Engineer: The target is a DUF2237 domain-containing protein from Halobacteria.

Target sequence: MSEDPGASDRGGRSEPDERAESNERGDRNVYGTELQPCSTDPMTGFLRDGCCRRVESDRGRHEICAVMTEEFLEFSKAQGNDLVSPNPEFDFPGLEPGDRWCLCLGRWLEAEEAGCAPPVVLEATHEAVLRDVEPDLLREYEYEYEYEYEYEPDS

Starting minibinder: MLTKEELKEILKELEKIFEIEKKYGNTEEAKERLKKLEEKYGEDFDDYYDKYINLENAQGASNLELKMERYLKDQ

Modelled complex:
């Protein structure tokens, strides 16, 4: 008789997972995961929210989270981008070596071509940078790797 | 060049654009508002934006009113 009750409502509920929701503005880093904050002290980001977001109105594309070095800061100042002098009227305290900053992508590329680009915090660097920079190149500048091997005490 | 009244309108729109982008990301509303500024003011807007809004040591949303005042003094 019921060889095929088929009528069971298979609507069983095995829905595919539906993410609760990525809100779509979901900025992602170069690893494809959620973009992490770059710095809130100093407070950075085109929108001053600590994050190196891809922002349509940001013509400088401040999408790369760089860790300032003395060499880069000197180079950048010589190129007309003084990041050392405070500009308190614009809530810019001046950067010191070790500070993180959402750097204009063109300025990072300029420094990279000159051999003095600062290290990059990849988790806080927006994936949009990969449209202009090869992933292997960015990995050469990853800050945490450089810190770890530099710290090796006596060998 | 941009007049004081034009800059006040631009400042109000930029504040709104940046607030939208900060809260909601890249939306069609923010994009349309920016495009309207670009179309309405042309090269004068582009020059203002590149010289006063895109400064790394005065990046983006920082103190838009002072950026307007600086532009007016530089005229």
């Amino acid at each position: 008789m019921s060889e095929d009750p088929g009528a069971s409502d298979r609507g069983g509920r095995s829905e595919p997972d539906e993410r609760a929701e990525s809100n779509e503005r979901g900025d992602r880093n170069v690893y494809g995961t959620e973009l992490q904050p770059c710095s809130t002290d100093p407070m950075t980001g085109f929108l001053r929210d600590g994050c190196c977001r891809r922002v349509e109105s940001d013509r400088g594309r401040h999408e790369i989270c760089a860790v300032m070095t003395e060499e880069f800061l000197e180079f950048s100042k010589a190129q007309g981008n003084d990041l050392v002098s405070p500009n308190p009227e614009f809530d810019f305290p001046g950067l010191e070596p070790g500070d993180r900053w959402c750097l204009c992508l063109g300025r990072w590329l300029e420094a990279e071509e000159a051999g003095c680009a600062p290290p990059v915090v990849l988790e806080a660097t927006h994936e949009a940078v990969l449209r202009d920079v090869e992933p292997d190149l960015l990995r050469e500048y990853e800050y945490e790797y450089e810190y770890e091997y530099e710290y090796e005490p006596d060998s | 060049m941009l007049t004081k009244e034009e800059l006040k309108e631009i400042l109000k729109e930029l504040e709104k654009i940046f607030e939208i982008e900060k809260k909601y990301g890249n939306t069609e509303e923010a994009k349309e508002r920016l495009k309207k500024l670009e179309e309405k003011y042309g090269e004068d807007f582009d020059d203002y934006y590149d010289k006063y809004i895109n400064l790394e040591n005065a990046q983006g949303a920082s103190n838009l009113e002072l950026k307007m005042e600086r532009y007016l003094k530089d005229q």

Analyst: All structures and outcomes here are predictions from a structural model, plausible but unverified by measurement.

Engineer: Can a mutant with N54D and Q59Y out-bind the starting design?

Analyst: Yes, it is predicted to, and it becomes the current lead. Both edits sit in a binder loop. N54 only grazes the target, whereas D54 hydrogen-bonds to the backbone of target G60, despite the like charge of target D58 nearby. Y59 gives up glutamine's hydrogen bonds to target G45, F46, R48 and C102 and packs against target R48 and W101. Either edit could be responsible.

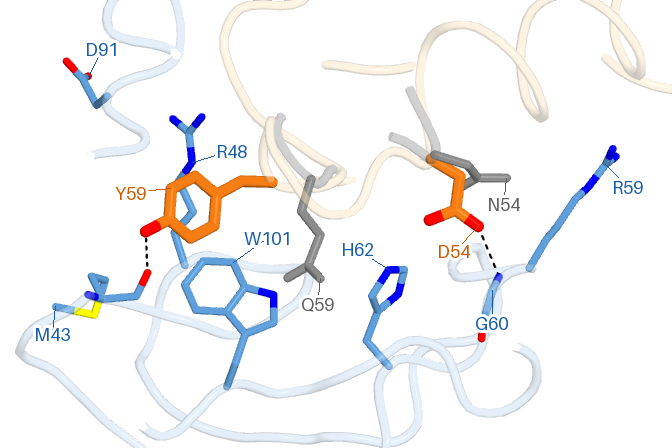
Binder edits Q59Y and N54D, old side chains gray and new ones orange, with target residues including R48, G60 and W101 in blue. In every panel, a dashed line is a polar contact in that particular model; the discussion ignores those that don't recur across predictions.

Engineer: Where does E56R land relative to the current lead?

Analyst: Far below it in the predictions. In the same loop, binder E56 packs against target H62, N81, L103 and C104, hydrogen-bonding to N81 and the C104 backbone. The mutant has no reliable pose, so I can only infer that a long, positive side chain suits this site poorly.

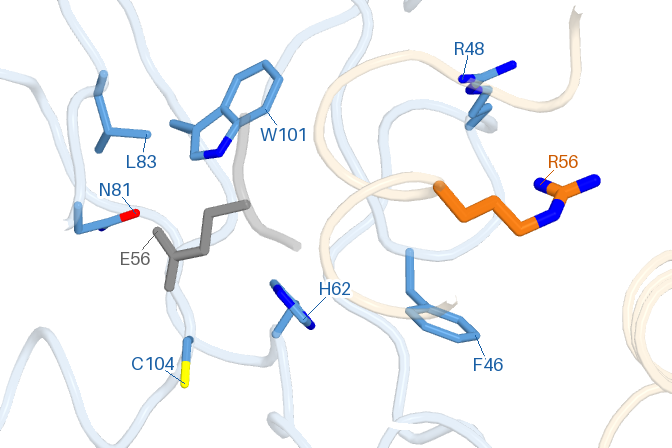
E56R laid onto the earlier design's pose, with target H62, N81, W101 and C104.

Engineer: Do K31Y and A58V raise, lower or preserve binding?

Analyst: They preserve predicted binding, and neither is kept. Binder position 31, in helix 2, only brushes target E56 as lysine or tyrosine. In the loop, V58 rests on target F90 as alanine does, so the added bulk finds no new partner.

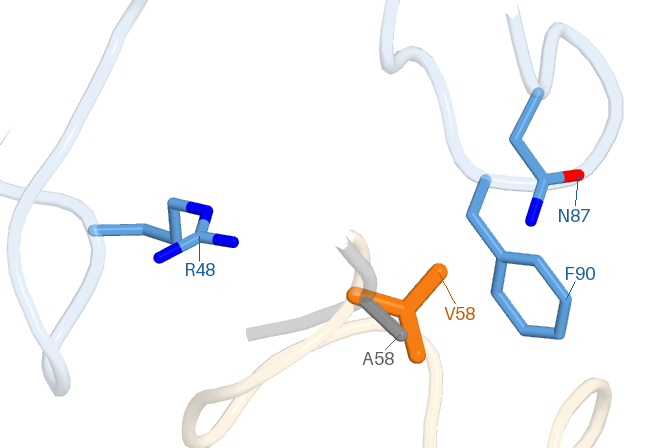
A58V with target R48, N87 and F90.

Engineer: Are A30P and E56Q harmful or helpful?

Analyst: Harmful, in the model. Binder position 30, in helix 2, has no lasting target contact either way. The pose shifts, and binder Q56 packs against target N81 and R107 without glutamate's hydrogen bonds. Together with E56R, this suggests that an acid is preferred here, although proline could also be disturbing the helix.

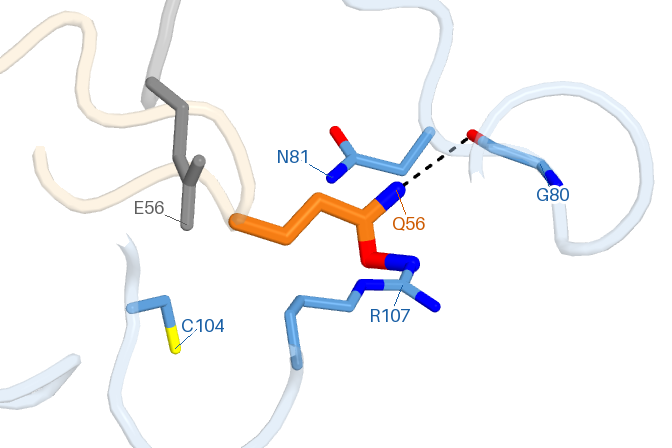
E56Q with target N81, C104 and R107, the old binder laid onto the new pose.

Engineer: Does the mutant with L34K and A61Q bind more tightly than the current lead?

Analyst: No, it is expected to bind far less tightly. Binder L34, in helix 2, packs against target S57, and A61, in the loop, lightly touches target F46. The mutant has no dependable pose. Lysine may spoil the packing or glutamine may crowd the loop, but the effects can't be separated.

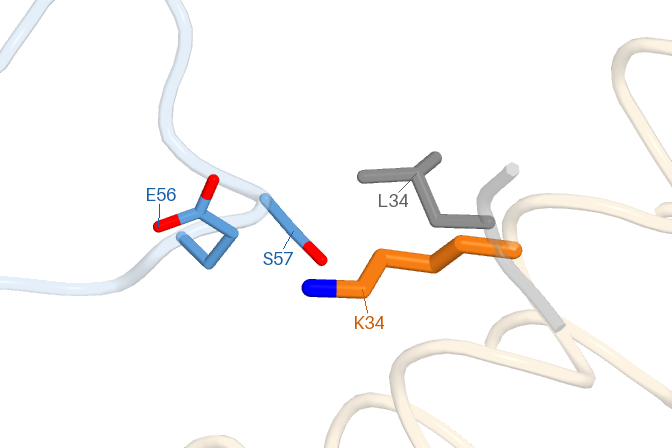
L34K with target E56 and S57.

Engineer: Is it true that K8L and N57D leave binding unaffected?

Analyst: No, predicted binding rises, and both enter the current lead. Binder position 8, in helix 1, stays clear of the target. N57 contacts target D82, N87 and F92. With D57 the pose shifts, and this loop residue packs against target L83, L103, C104 and R107 and hydrogen-bonds with N81, W101 and C104. An acid near R107 plausibly helps, though K8L may contribute.

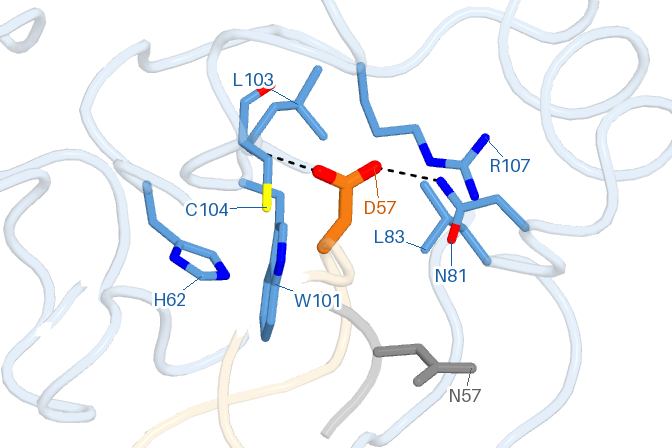
N57D with target N81, W101, C104 and R107, the old binder laid onto the new pose.

Engineer: Can K12E out-bind the current lead?

Analyst: No, its predicted binding falls short. Neither residue at this helix 1 position touches the target steadily. Elsewhere, binder D57 loses its packing on target R107, but the contacts don't explain why.

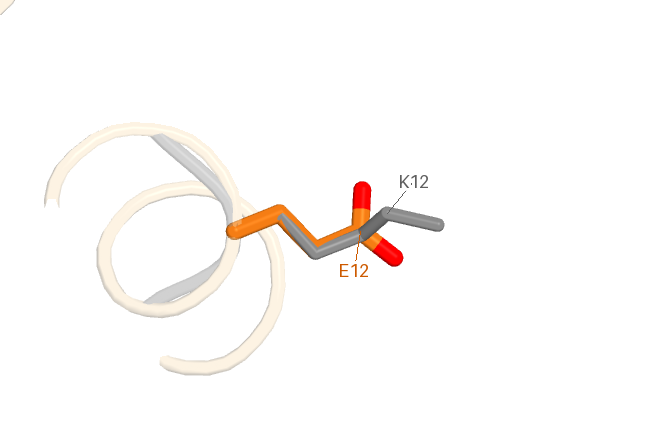
K12E, the old binder laid onto the new pose, with no target residue close enough to draw.

Engineer: Where does N26D land?

Analyst: Far below the current lead, as computed. Binder N26, in the loop after helix 1, hydrogen-bonds to the backbone of target R54 and E56. D26 loses those bonds and puts a negative charge beside target E56. Aspartate lacks the amide's hydrogen-bond donor, so lost bonding and repulsion probably both count.

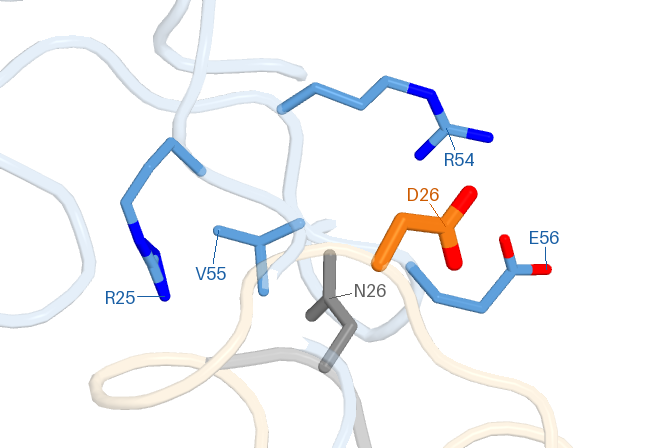
N26D with target R25, R54, V55 and E56.

Engineer: Does D54E raise, lower or preserve binding?

Analyst: It lowers predicted binding. Binder E54 keeps the hydrogen bonds to the backbone of target R59 and G60, but no longer packs against target F46 and D58. The charge is unchanged, so the extra length seems to fit less well.

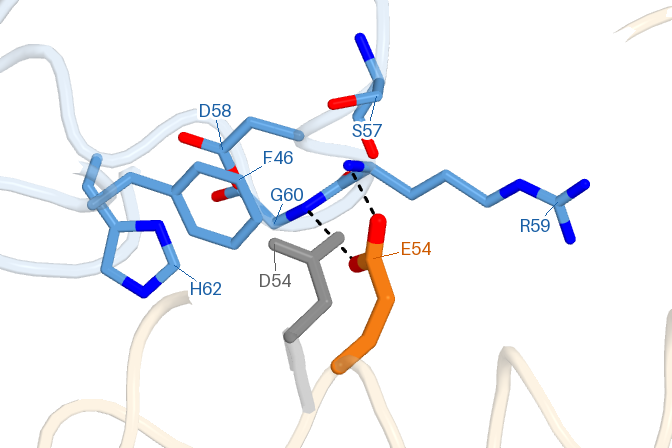
D54E with target F46, D58, R59 and G60.

Engineer: Are Y24N and D54N harmful or helpful?

Analyst: The model finds them harmful. Binder Y24, in helix 1, makes a backbone hydrogen bond to target R25, while N24 only skims target E21. Binder N54 keeps aspartate's contacts, sheds the like charge near target D58 and adds a hydrogen bond to the target S57 backbone. That looks benign, so losing tyrosine may be the cost, though neither edit is isolated.

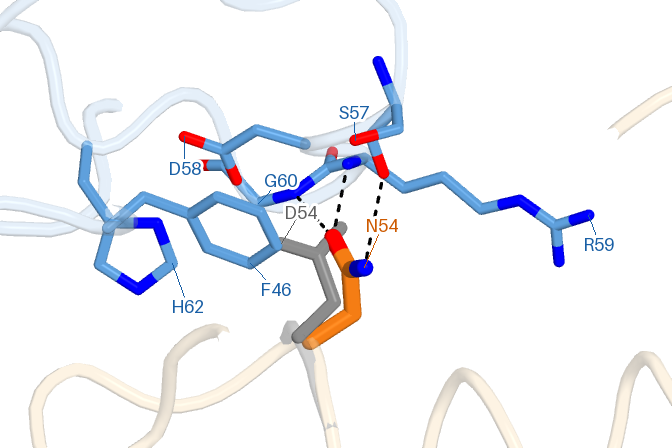
D54N with target F46, S57, D58, R59 and G60.

Engineer: Does the mutant with E21N and Y59E bind more tightly?

Analyst: No, far less tightly in the prediction. Binder E21, in helix 1, hydrogen-bonds to the side chain and backbone of target S57. The shorter N21 loses those bonds and contacts target R25, L47 and V55. Binder E59 still packs on target F90, but without tyrosine's ring or its backbone bond to target H62. Either loss could matter.

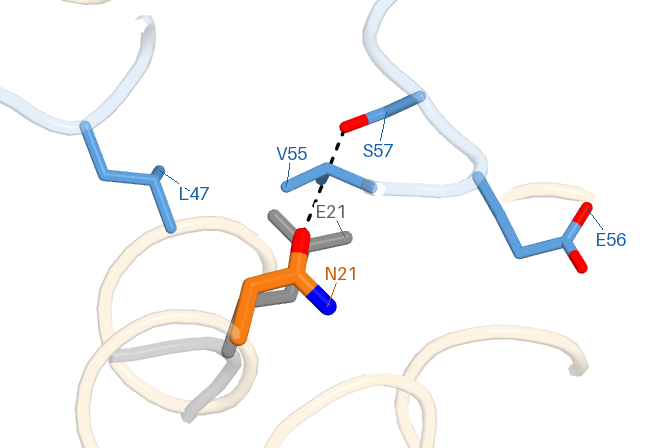
E21N with target L47, V55, E56 and S57.

Engineer: Is it true that F45Y leaves binding unaffected?

Analyst: No, modelled binding drops. Both rings at this helix 3 position only graze target R59. Binder Y49 loses its packing on target S57, but the contacts give no clear reason why a hydroxyl should hurt.

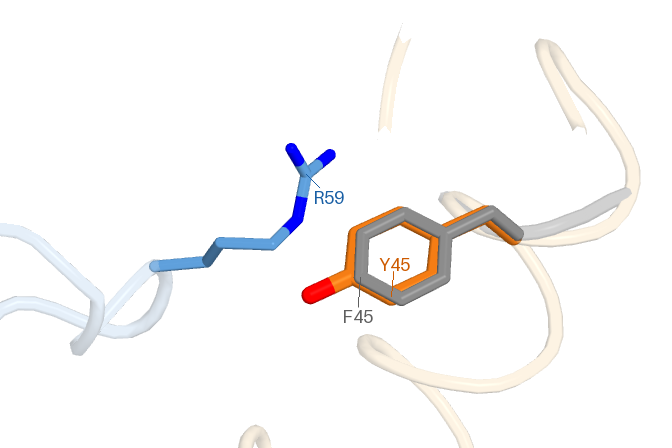
F45Y with target R59, the old binder laid onto the new pose.

Engineer: Can F18H with R70V out-bind the current lead?

Analyst: No, the pair is predicted to fall short. In helix 1, binder H18 packs against target F46 as phenylalanine does and adds a hydrogen bond to target S57. In helix 4, V70 forfeits arginine's salt bridge to target E89 and scarcely reaches target F90. The pose shifts, and the missing bridge or the more polar ring could be responsible.

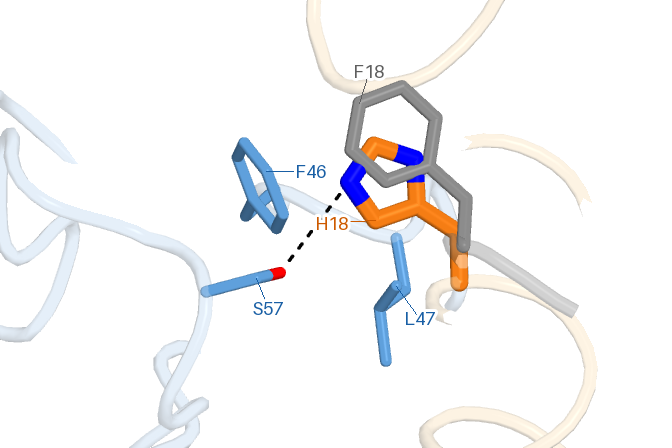
F18H with target F46, L47 and S57.

Engineer: Where does D57L land?

Analyst: Below the current lead in predicted binding. The pose shifts, and binder L57 packs against target N87, F90 and F92, leaving aspartate's site by target N81, C104 and R107. Hydrophobic packing apparently fails to replace that polar network.

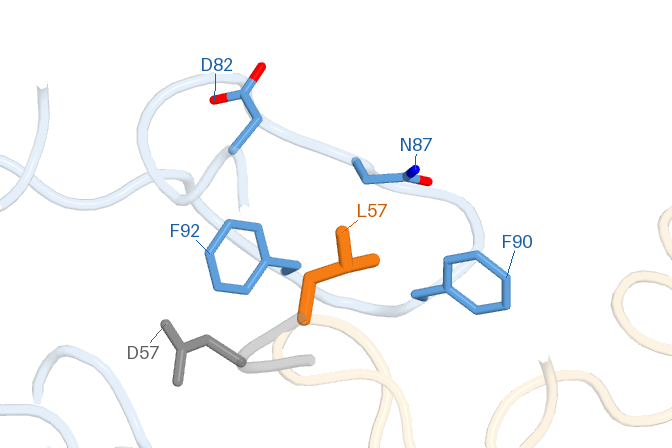
D57L with target D82, N87, F90 and F92, the old binder laid onto the new pose.

Engineer: Do T27S and S62I raise, lower or preserve binding?

Analyst: They sharply lower predicted binding. Both sit in binder loops, and position 27 has no steady target contact either way. Binder S62 hydrogen-bonds to target D91, whereas I62 has no hydroxyl and packs against target R48. That lost bond is the likelier cause, though T27S could affect loop shape.

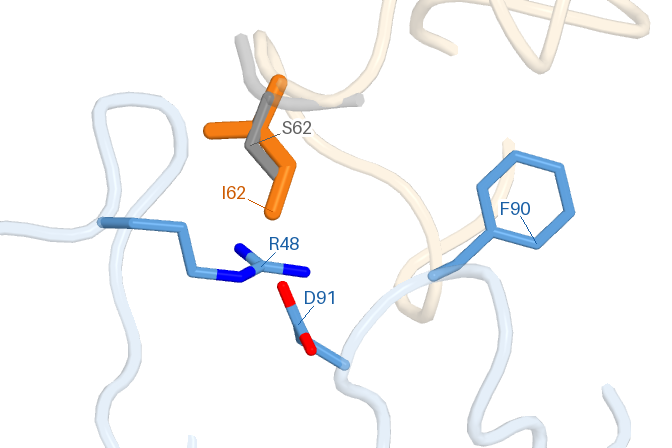
S62I with target R48, F90 and D91.

Engineer: Is L55P harmful or helpful?

Analyst: Very helpful in the model, and it joins the current lead. Binder L55 packs against target R59, while P55 only just touches target R107. Elsewhere, binder F18 gains packing on target S57, N26 on target R54, and L34 on target E56, though other contacts are lost. Proline restricts the backbone, so it may hold the loop in a favorable shape.

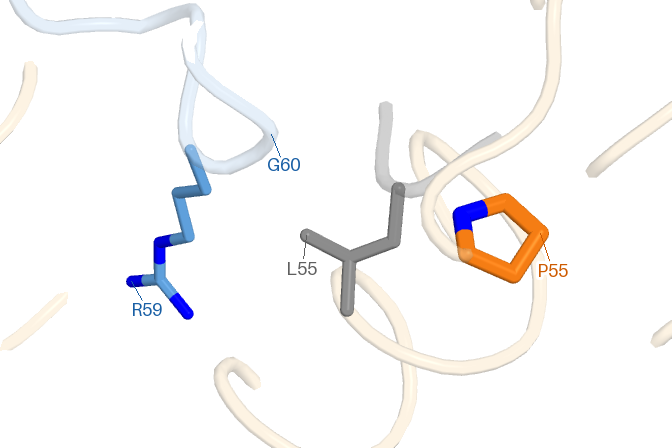
L55P with target R59 and G60.

Engineer: Does E21L bind more tightly than the current lead?

Analyst: No, it is predicted to bind far less tightly. Binder L21 keeps the packing on target V55 but cannot make glutamate's hydrogen bonds to target S57. E21N loses them too, which suggests that they are an important anchor.

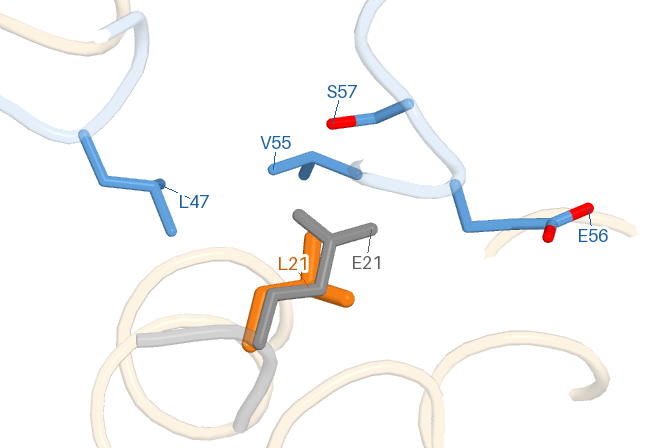
E21L with target L47, V55, E56 and S57.

Engineer: Which design is best overall?

Analyst: The one carrying K8L, N54D, L55P, N57D and Q59Y. Its predicted binding is far better than the starting design's, and its interface is modelled with confidence.

Final sequence: MLTKEELLEILKELEKIFEIEKKYGNTEEAKERLKKLEEKYGEDFDDYYDKYIDPEDAYGASNLELKMERYLKDQ

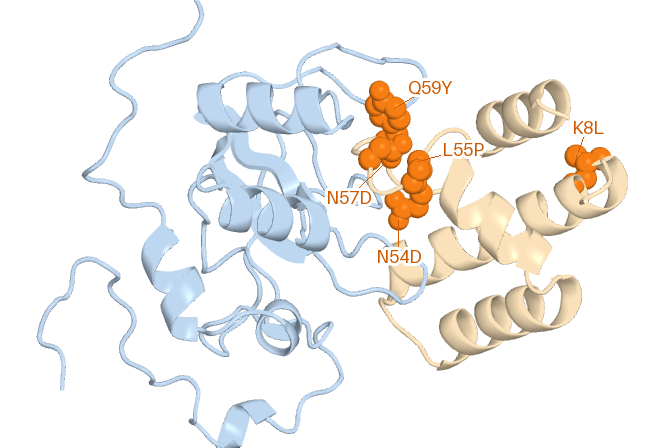
The whole final complex, target pale blue and binder pale orange, with side chains that differ from the start as orange spheres.

Engineer: What does this target want from a binder?

Analyst: The predictions favor polar partners for the target's loop from R54 to G60. Binder E21 bonds to target S57, the neutral amide of N26 bonds to the target E56 backbone, and the short D54 meets the backbone of target R59 and G60. Binder E38, D46 and D50 form salt bridges with target R59, although no edit tests them.

Target F46 is covered by binder F18 and A61, and target F90 by binder Y59, N63, L66, K67 and R70. In the binder's loop, the predictions favor proline at 55 and probably a small hydroxyl at 62, beside target D91. They also lean toward acids at binder 56 and 57, though these hydrogen-bond through their backbones in the final pose.

The predictions argue against an acid at binder 26, leucine at 21 or 57, arginine at 56 and a longer acid at 54. Even positions with little or no target contact need care, since K12E and F45Y both weaken predicted binding.